The binder covers an exposed, mostly greasy patch of the target, where two β-strands and the loops beside them offer aromatic and aliphatic side chains, with acidic groups nearby. The target is a fibronectin type-III domain-containing protein from the diatom Phaeodactylum tricornutum, and the binder is a nanobody. The structures and the verdicts on this page were all computed; no binding was measured, and whether any of these designs really binds is unknown.

Target sequence: MSVPKAPTLNFIEASETTIVVEFDPSSDAGVSYILQWKDHSQPWSAASTKTIRASSGKTKAEAEPLEPGTTYCVRLMVRDASGQDGEPSPQLVLDTEQVGCTPKADKACCILL

Starting binder sequence: EVQLQASGGGLVQAGGSLRLSCAASGSVKITRNGAWYRQSPGKERELVAKSIGGETEYADSVKGRFTISNDAAKNTVDLQMNSLKPEDTAVYYCNAYALKPEPDVIHVKKVWGQGTQVTVSS

Predicted complex (target, then binder):
């Protein structure tokens, strides 16, 4: 039987070492949400994973720890009660912040790169 | 490369108000995530305000006076500045995360606008 398609991830923010996303959990009982992320250059088979506990509404999830200034792909999977994985969400592709480009980090940000 | 257009700066007397706007073209959608920074001569760029998923964060020096907002219809990130002080004088820069969706992939990229000068006279 078909597993529900994973909800689309909404981008929230990125730091040097984190990417935060958000999704609306389905109402289906017994499903698990699995956040997956990888370096852009690696296959999904090498991805890091994290099981996300859904809240009653919008649910935040965080990919961490990440390398600064690095391109990551992030997606969500749904696993049903029988352990079957559904079609993943569309992946997000984005960069983490570079070290030294935050106001807290001291120096002029590399805005004009 | 995609850039944002920052506008709304100018000269204003202390106690006055200005509204800065940071716009992108209609072919690029700005997320609800954006920020305004400012830089005074001889100083490093500092965060003024940012919006993260609809939640806002402000520098202590501007809390209660400045409001960041997103206007989806105009595809802008705005900064309403009230009760302006001479120490608010700076070049203001905006950034936002822009989305470029494709089949099965959504590209997310932080883009910056050029600065707009704000000068607050005493």
């Amino acid at each position: 039987m078909s597993v529900p398609k994973a909800p689309t991830l909404n981008f929230i923010e990125a730091s040097e070492t984190t990417i935060v996303v958000e999704f609306d959990p389905s109402s289906d009982a017994g499903v698990s949400y699995i956040l997956q992320w990888k370096d852009h250059s690696q296959p999904w088979s090498a991805a890091s994973t994290k099981t996300i506990r859904a809240s009653s509404g919008k649910t935040k999830a965080e990919a961490e720890p990440l390398e600064p200034g690095t391109t990551y792909c992030v997606r969500l999977m749904v696993r049903d009660a029988s352990g079957q994985d559904g079609e993943p969400s569309p992946q997000l592709v984005l960069d983490t912040e570079q070290v030294g480009c935050t106001p807290k980090a001291d120096k002029a940000c590399c805005i004009l790169l | 490369e995609v850039q944002l257009q920052a506008s709304g700066g100018g000269l204003v007397q202390a106690g006055g108000s200005l509204r800065l706007s940071c716009a992108a073209s209609g072919s690029v959608k700005i997320t609800r995530n954006g920020a305004w920074y400012r830089q005074s001569p001889g100083k490093e760029r500092e965060l003024v305000a940012k919006s993260i998923g609809g939640e806002t964060e402000y520098a202590d020096s501007v809390k209660g006076r400045f409001t960041i907002s997103n206007d989806a219809a105009k595809n802008t990130v705005d900064l309403q500045m009230n009760s302006l002080k001479p120490e608010d004088t700076a070049v203001y820069y905006c950034n936002a995360y822009a989305l470029k969706p494709e089949p099965d992939v959504i590209h997310v990229k932080k883009v910056w606008g050029q600065g707009t000068q704000v000068t607050v006279s005493s």

Residues are numbered sequentially along each chain, not by an antibody scheme. In the starting model, the binder's third loop (CDR3) did most of the work. The backbones of its Asp104, Ile106 and Val108 hydrogen-bonded to the backbones of the target's Gln91 and Val93, while side chains from the same stretch covered the target's Phe11, Leu92 and Leu94. The binder's Tyr97 lay on the target's Phe11 and hydrogen-bonded to the target's Glu97, which also formed a salt bridge with the binder's Lys110. From CDR1, the side chain of Asn33 hydrogen-bonded to the backbone of the target's Ile12, and from CDR2, Ile52 touched the target's Ile12 and Glu13. Some framework residues met the target's tail. Each mutant below was compared with the incumbent, the best design up to that point.

## Mutant 1: His107Met/Val108Ala

Both swaps fell in CDR3. The binder's His107 only grazed the target's Val93, while Val108 covered the target's Phe11 and Leu94 and paired with Val93 through its backbone. With His107Met/Val108Ala, the binder was predicted to bind the target much worse, and the incumbent stayed. Met107 sat more firmly on the target's Val93, and Ala108 kept its backbone pairing but lost Phe11. Alanine's small side chain probably left part of the greasy patch uncovered, though the two swaps were not separated.

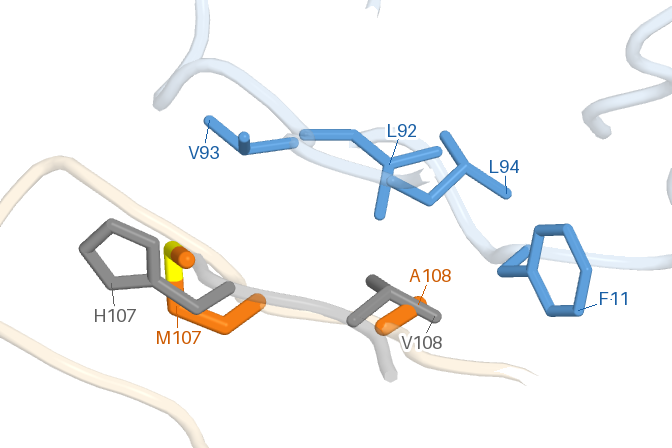
Close-up of Val108Ala and His107Met, with the old side chains gray, the new ones orange, and the target's Phe11, Leu92, Val93 and Leu94 blue. In every panel, a dashed line is a polar contact in that particular model; the discussion ignores those that don't recur across predictions.

## Mutant 2: Val105Thr/Val108Ile

The binder's Val105 touched the target's Gln91 and Val93, and Val108 again covered Phe11 and Leu94. Through Val105Thr/Val108Ile, the binder's predicted affinity for the target rose, and both swaps were carried forward. Thr105 kept the old contacts and added a hydrogen bond to the target's Gln91, while Ile108 reached the target's Leu92 as well. Threonine can hydrogen-bond through its side chain where valine cannot, and isoleucine is larger than valine, so either swap may have helped.

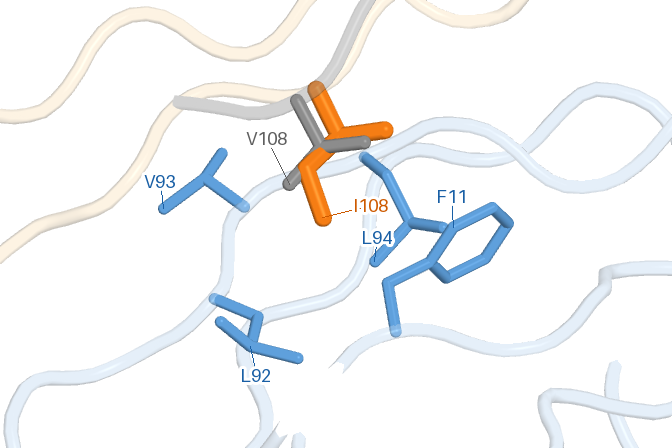
Close-up of Val108Ile, with the target's Phe11, Leu92, Val93 and Leu94.

## Mutant 3: Ile52Val/Ala98Leu/His107Tyr

In the incumbent, the binder's Ile52 rested against the target's Glu13, Ala98 had no lasting contact with the target, and His107 lay on the target's Val93. With Ile52Val/Ala98Leu/His107Tyr in place, recognition of the target was predicted to improve, and all three swaps were carried forward. Val52 touched the target's Ile12 as well as Glu13, Tyr107 stayed on Val93, and the binder's Asn33 gained contact with the target's Phe11. Leu98 still touched nothing on the target. The fuller contact around Ile12 and Phe11 may have contributed, but no single swap could be credited.

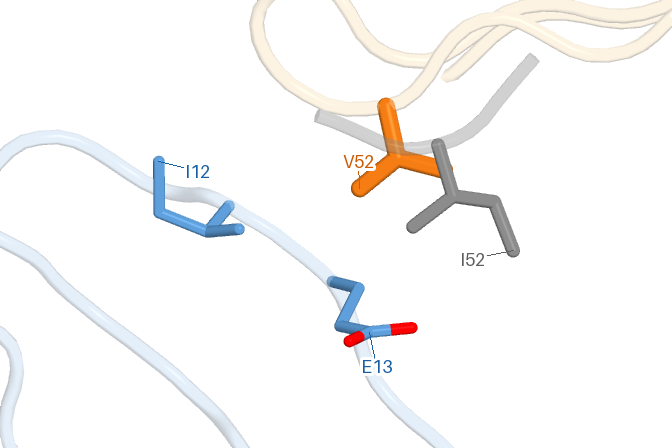
Close-up of Ile52Val, with the target's Ile12 and Glu13.

## Mutant 4: Ile106His/Ile108Glu

The binder's Ile106 lay on the target's Leu92 and paired through its backbone with Gln91 and Val93. Its neighbor Ile108 covered the target's Phe11, Leu92 and Leu94 and paired with Val93. Ile106His/Ile108Glu was predicted to make the binder bind the target much worse, so the incumbent was kept. Neither new residue could be placed reliably in the model. A likely reason is that glutamate put a charge where the target offers mainly hydrophobic side chains, although His106 may have shared the blame.

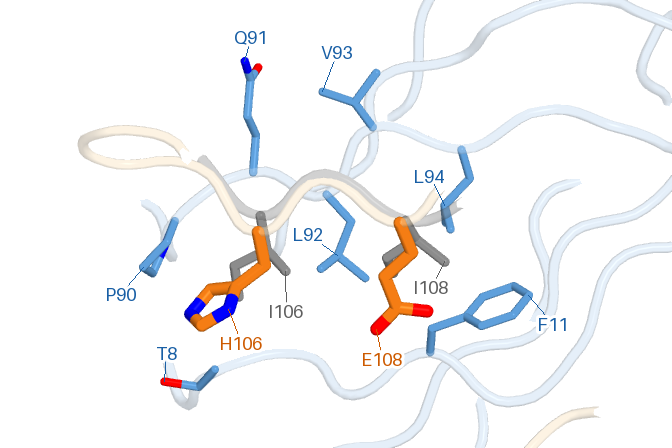
Close-up of Ile108Glu and Ile106His, with the target's Thr8, Phe11, Pro90, Gln91, Leu92, Val93 and Leu94.

## Mutant 5: Thr31Val/Ile106His

Thr31, in the binder's CDR1, made only marginal contact with the target's Phe11; Ile106 had the role described above. With Thr31Val/Ile106His, the binder's predicted affinity for the target fell, and neither swap was kept. Val31 still only skimmed Phe11. His106 kept its backbone pairing and its contact with Leu92, and touched the target's Pro90 too, but the binder's Asn33 lost Phe11. Histidine is more polar than isoleucine and may have suited this greasy spot less well, though the swaps came as a pair.

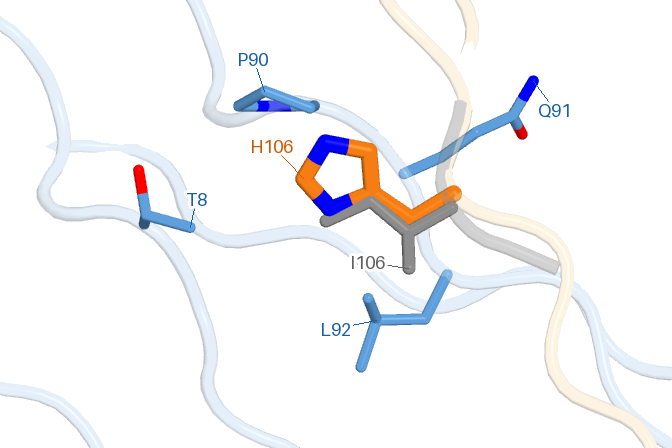
Close-up of Ile106His, with the target's Thr8, Pro90, Gln91 and Leu92.

## Mutant 6: Val52Leu

This single swap was in CDR2, where the binder's Val52 touched the target's Ile12 and Glu13. Val52Leu was predicted to make recognition of the target deteriorate, and the incumbent stood. Leu52 kept Glu13 but lost Ile12, and the binder's Asn33 came away from the target's Phe11. Leucine branches farther from the backbone than valine does, so side-chain shape may have mattered here.

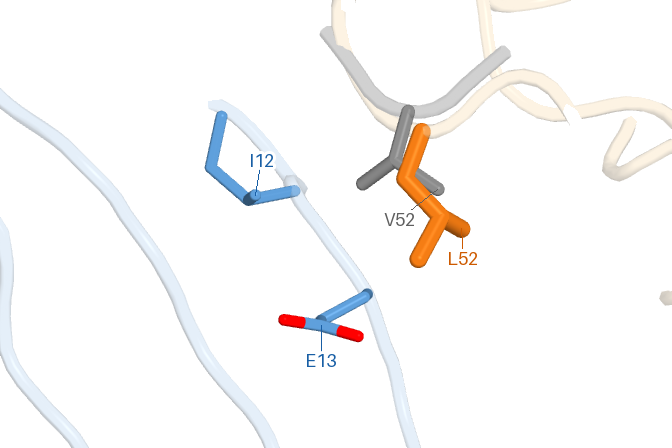
Close-up of Val52Leu, with the target's Ile12 and Glu13.

## Mutant 7: Val52His/Lys110Tyr

The binder's Val52 covered the target's Ile12 and Glu13, while Lys110, late in CDR3, formed a salt bridge with the target's Glu97. With Val52His/Lys110Tyr, the binder was predicted to bind the target much worse; the incumbent was unchanged. His52 had only a faint contact with Glu13, and Tyr110 had none that lasted. A new contact between the binder's Arg45 and the target's Pro103 did not make up for this. Tyrosine lacks lysine's positive charge, so loss of the salt bridge was a plausible cause, alongside the weaker contact at 52.

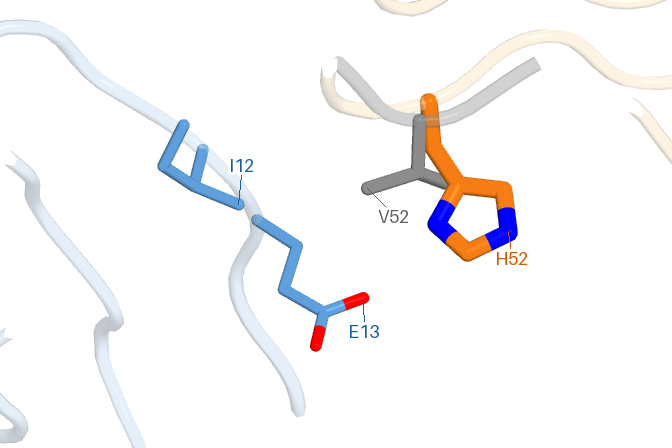
Close-up of Val52His, with the target's Ile12 and Glu13.

## Mutant 8: Tyr97Ser/Asp104Ser/Ile106Pro

All three positions were in CDR3. The binder's Tyr97 lay on the target's Phe11 and hydrogen-bonded to Glu97, Asp104 paired with Gln91 through its backbone, and Ile106 paired with Gln91 and Val93 while covering Leu92. Through Tyr97Ser/Asp104Ser/Ile106Pro, predicted affinity for the target fell sharply, and nothing was carried forward. None of the three new residues had a dependable position in the model. Proline's backbone can make fewer hydrogen bonds than isoleucine's, which may have hurt at 106, but the three effects could not be told apart.

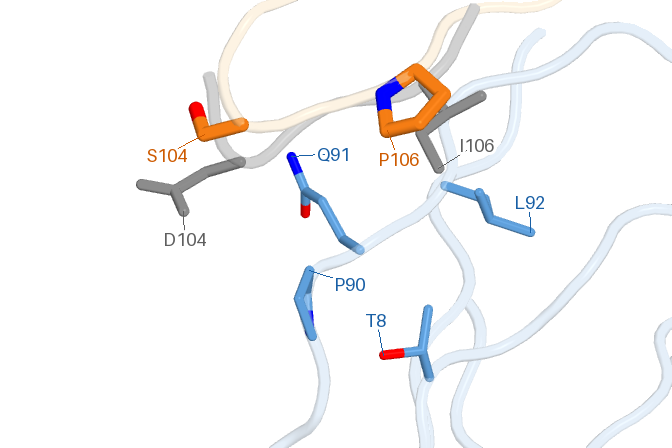
Close-up of Ile106Pro and Asp104Ser, with the target's Thr8, Pro90, Gln91 and Leu92.

## Mutant 9: Tyr97His

Here the binder's Tyr97, with its contact on the target's Phe11 and its hydrogen bond to Glu97, was changed alone. Tyr97His was predicted to worsen recognition of the target, so the incumbent kept its tyrosine. His97 still lay on Phe11, but the hydrogen bond to Glu97 was gone. Losing that polar contact was the likeliest reason, since the aromatic one remained.

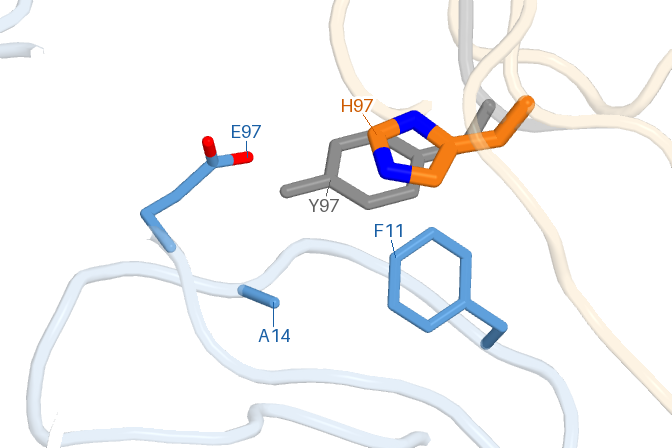
Close-up of Tyr97His, with the target's Phe11, Ala14 and Glu97.

## Mutant 10: Val52Ile

This swap put the starting residue back at position 52, where the incumbent's Val52 touched the target's Ile12 and Glu13. With Val52Ile, the binder was predicted to bind the target no differently, and the incumbent was retained. Ile52 touched the same two target residues. Isoleucine and valine are both hydrophobic and branch next to the backbone, which probably made them interchangeable here.

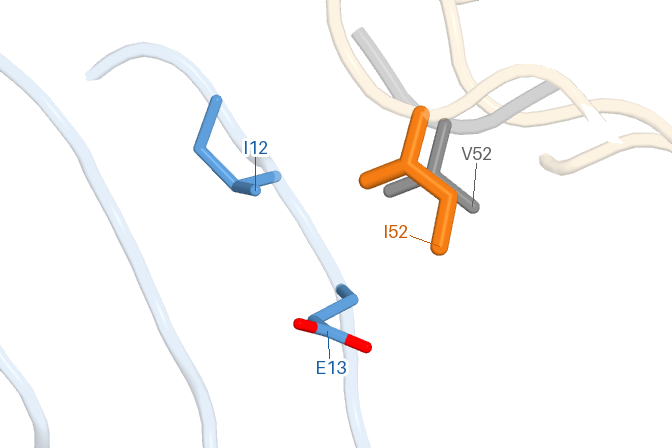
Close-up of Val52Ile, with the target's Ile12 and Glu13.

## Mutant 11: Asp104Tyr/Thr105Tyr/Ile106Leu

Three neighbors in CDR3 changed together. The binder's Asp104 paired with the target's Gln91 through its backbone, Thr105 hydrogen-bonded to Gln91 and touched Val93, and Ile106 covered Leu92 between its own backbone bonds. Through Asp104Tyr/Thr105Tyr/Ile106Leu, predicted affinity for the target dropped a long way, and the incumbent remained. Leu106 preserved every contact of Ile106. Tyr104, however, was left with a glancing touch on Gln91, and Tyr105 lost both the hydrogen bond and Val93. Two bulky tyrosines side by side may have disturbed the pairing with Gln91.

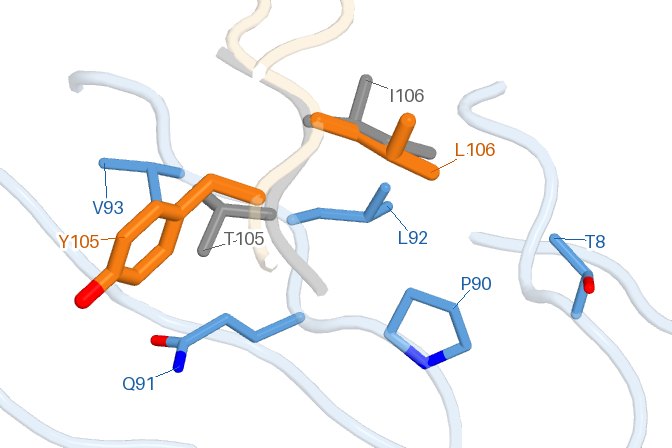
Close-up of Ile106Leu and Thr105Tyr, with the target's Thr8, Pro90, Gln91, Leu92 and Val93.

## Mutant 12: Asn33Ile/Asp104Ser/Ile106Thr

The binder's Asn33 lay on the target's Phe11, and its side chain hydrogen-bonded to the backbone of Ile12. Asp104 and Ile106 held their usual places along the target's Gln91, Leu92 and Val93. Asn33Ile/Asp104Ser/Ile106Thr was predicted to make recognition of the target much poorer, and none of the swaps was kept. Ser104 and Thr106 retained the contacts of the residues they replaced. Ile33 touched Phe11 and Ile12, but its hydrocarbon side chain could not replace asparagine's hydrogen bond, which may explain part of the fall.

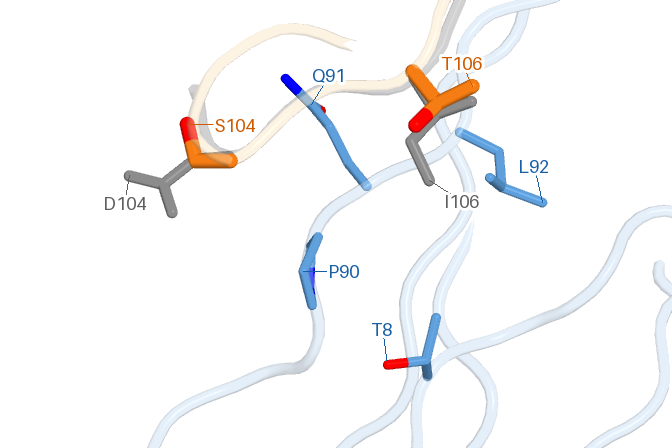
Close-up of Ile106Thr and Asp104Ser, with the target's Thr8, Pro90, Gln91 and Leu92.

## Mutant 13: Tyr97His/Tyr107Val/Ile108Val

Tyr97His returned with two companions. The binder's Tyr107 lay on the target's Val93, and Ile108 covered Phe11, Leu92 and Leu94. With Tyr97His/Tyr107Val/Ile108Val, the binder was predicted to bind the target much worse, and the incumbent held. His97 again lacked the bond to Glu97, Val107 scarcely met Val93, Val108 lost Leu92, and the binder's Val52 lost Ile12. The fall was larger than for Tyr97His alone, so the smaller side chains at 107 and 108 may have added to the damage.

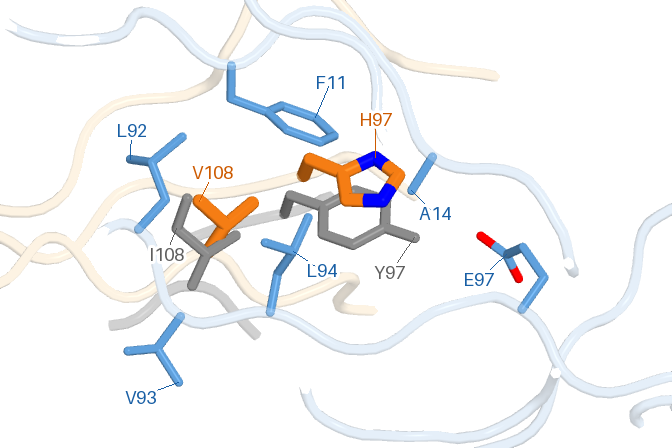
Close-up of Ile108Val and Tyr97His, with the target's Phe11, Ala14, Leu92, Val93, Leu94 and Glu97.

## Mutant 14: Tyr97Trp/Asp104Glu

The binder's Tyr97 held the target's Phe11 and Glu97, and Asp104 paired with Gln91 by its backbone. Through Tyr97Trp/Asp104Glu, predicted affinity for the target fell, and the incumbent stayed. Trp97 covered Phe11 and also Ala14, but lost the bond to Glu97. Glu104 kept its backbone pairing, while the binder's Asn33 and Val52 lost Phe11 and Ile12 respectively. Tryptophan's larger aromatic surface apparently did not make up for the lost contacts, with the share due to Glu104 unknown.

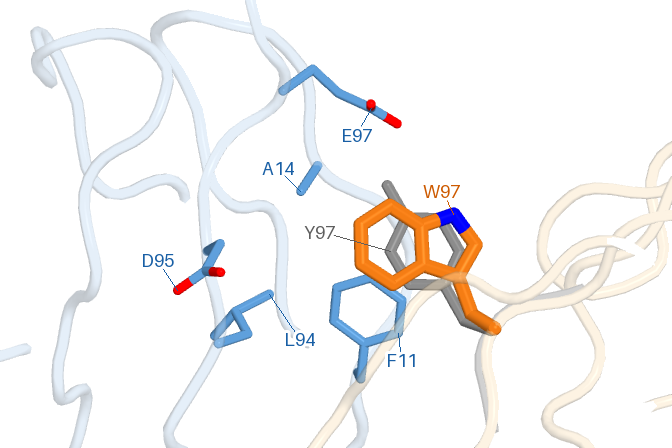
Close-up of Tyr97Trp, with the target's Phe11, Ala14, Leu94, Asp95 and Glu97.

## Mutant 15: Tyr97Pro/Tyr107Gln

The binder's Tyr97 touched the target's Phe11 and Glu97, and Tyr107 lay on Val93. Tyr97Pro/Tyr107Gln was predicted to make recognition of the target deteriorate badly, and both tyrosines remained in the incumbent. Pro97 still touched Phe11 but had no bond to Glu97, Gln107 stayed on Val93, and the binder's Asn33 lost Phe11. Proline has neither an aromatic ring nor a hydroxyl, so position 97 was the likelier source of the loss.

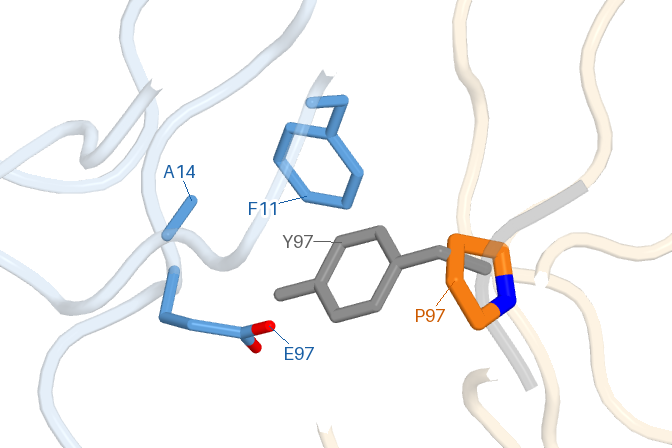
Close-up of Tyr97Pro, with the target's Phe11, Ala14 and Glu97.

## Mutant 16: Tyr97Gly/Asp104Leu

The same tyrosine, on the target's Phe11 and Glu97, changed along with Asp104 and its backbone bond to Gln91. With Tyr97Gly/Asp104Leu, the binder was predicted to bind the target much worse, and the incumbent was not replaced. Leu104 kept the backbone bond. Gly97 made no lasting contact, and the binder's Asn33 and Val52 again lost Phe11 and Ile12. Glycine has no side chain to cover Phe11 or bond to Glu97, which probably accounted for much of the fall.

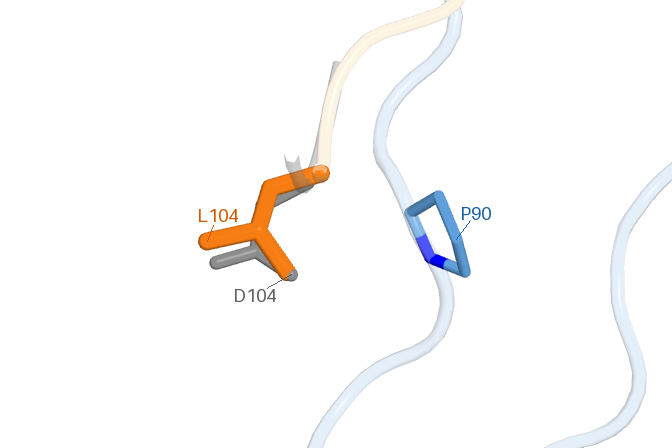
Close-up of Asp104Leu, with the target's Pro90.

## Mutant 17: Tyr97Glu/Asp104Gln/Tyr107Phe

The binder's Tyr97, Asp104 and Tyr107 met the target's Phe11 and Glu97, Gln91, and Val93 respectively. Through Tyr97Glu/Asp104Gln/Tyr107Phe, predicted affinity for the target fell steeply, and no swap was adopted. Gln104 and Phe107 kept the contacts of their predecessors. The binder's new Glu97 touched Phe11 but lost the bond to the target's own Glu97, and Asn33 and Val52 lost contacts as before. Two like charges close together would be expected to repel, a probable part of the cause.

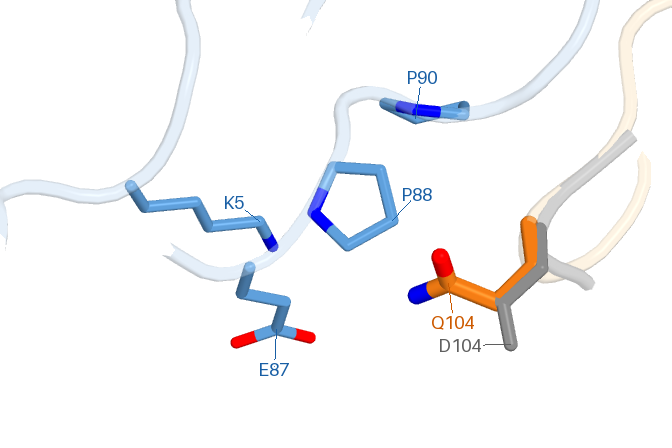
Close-up of Asp104Gln, with the target's Lys5, Glu87, Pro88 and Pro90.

## Mutant 18: Leu99Ala

The binder's Leu99, in CDR3, made no lasting contact with the target. Leu99Ala was predicted to improve recognition of the target, and the swap was carried forward. Ala99 did not touch the target either. The binder shifted slightly in the model: Thr31 now lay on the target's Phe11, while Ile108 gave up Leu92. These contacts do not clearly explain the gain.

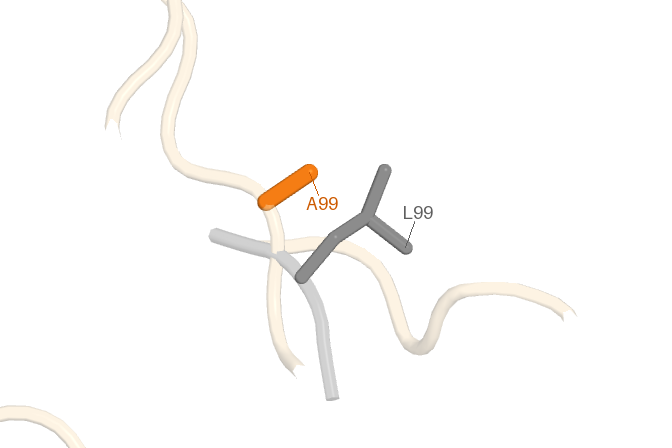
Close-up of Leu99Ala, with no target residue close enough to be drawn.

## Mutant 19: Tyr107His

This swap put the starting histidine back at 107, where the incumbent's Tyr107 lay on the target's Val93. With Tyr107His, the binder was predicted to bind the target about equally well, and the incumbent was kept. His107 merely brushed Val93. The contact there seemed to contribute little by itself.

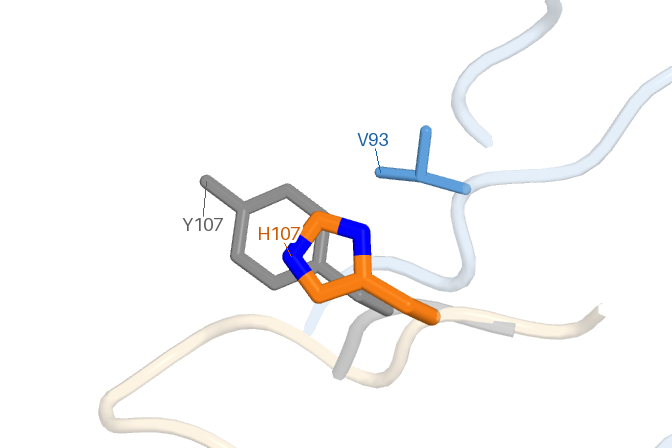
Close-up of Tyr107His, with the target's Val93.

## The final design

The best design overall was the incumbent left by Leu99Ala. It carried Ile52Val, Ala98Leu, Leu99Ala, Val105Thr, His107Tyr and Val108Ile, and was predicted to bind far better than the starting binder. Its modelled interface also included a salt bridge between the binder's Arg32 and the target's Glu22.

Final binder sequence: EVQLQASGGGLVQAGGSLRLSCAASGSVKITRNGAWYRQSPGKERELVAKSVGGETEYADSVKGRFTISNDAAKNTVDLQMNSLKPEDTAVYYCNAYLAKPEPDTIYIKKVWGQGTQVTVSS

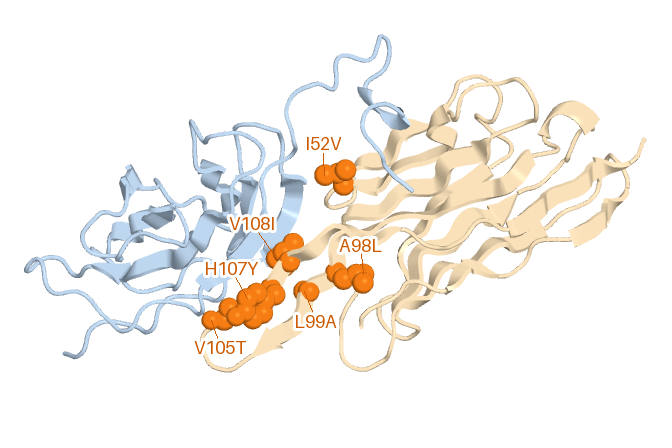
The whole final complex, target pale blue and binder pale orange, with the side chains that differ from the start shown as orange spheres.

## What this target wants from a binder

The predictions favor a CDR3 that pairs with the target's Gln91 and Val93 through its backbone and covers the greasy side chains around them. At 106, isoleucine served best: histidine, proline, threonine and leucine all appeared in losing mutants, though always with other swaps. At 108, a sizeable aliphatic residue is favored, while alanine and glutamate are best avoided. Contact with the target's Leu92 from 108 is not essential, since the final design lacks it. Threonine at 105 suits the target's Gln91, and tyrosine there came with a large loss.

The clearest lesson concerns the binder's Tyr97, which covers the target's Phe11 and hydrogen-bonds to Glu97. Histidine alone was worse, and every other replacement lost in company. An aromatic ring without that hydrogen bond was not enough, and a negative charge there is a poor choice. Keeping Lys110 for its salt bridge with the target's Glu97, and Asn33 for its bond to the backbone of Ile12, is also favored, though neither was tested alone.

Position 52 wants valine or isoleucine rather than leucine, and histidine also looks poor. Position 107 tolerates tyrosine or histidine. Asp104 is best left alone: its side chain had no modelled contact, yet every mutant that changed it lost, always with other swaps. Positions off the interface count too, as Leu99Ala showed. Because 52 and 107 could each be reverted later at no predicted cost, Ala98Leu may have driven the gain it shared with them, but it was never tested alone.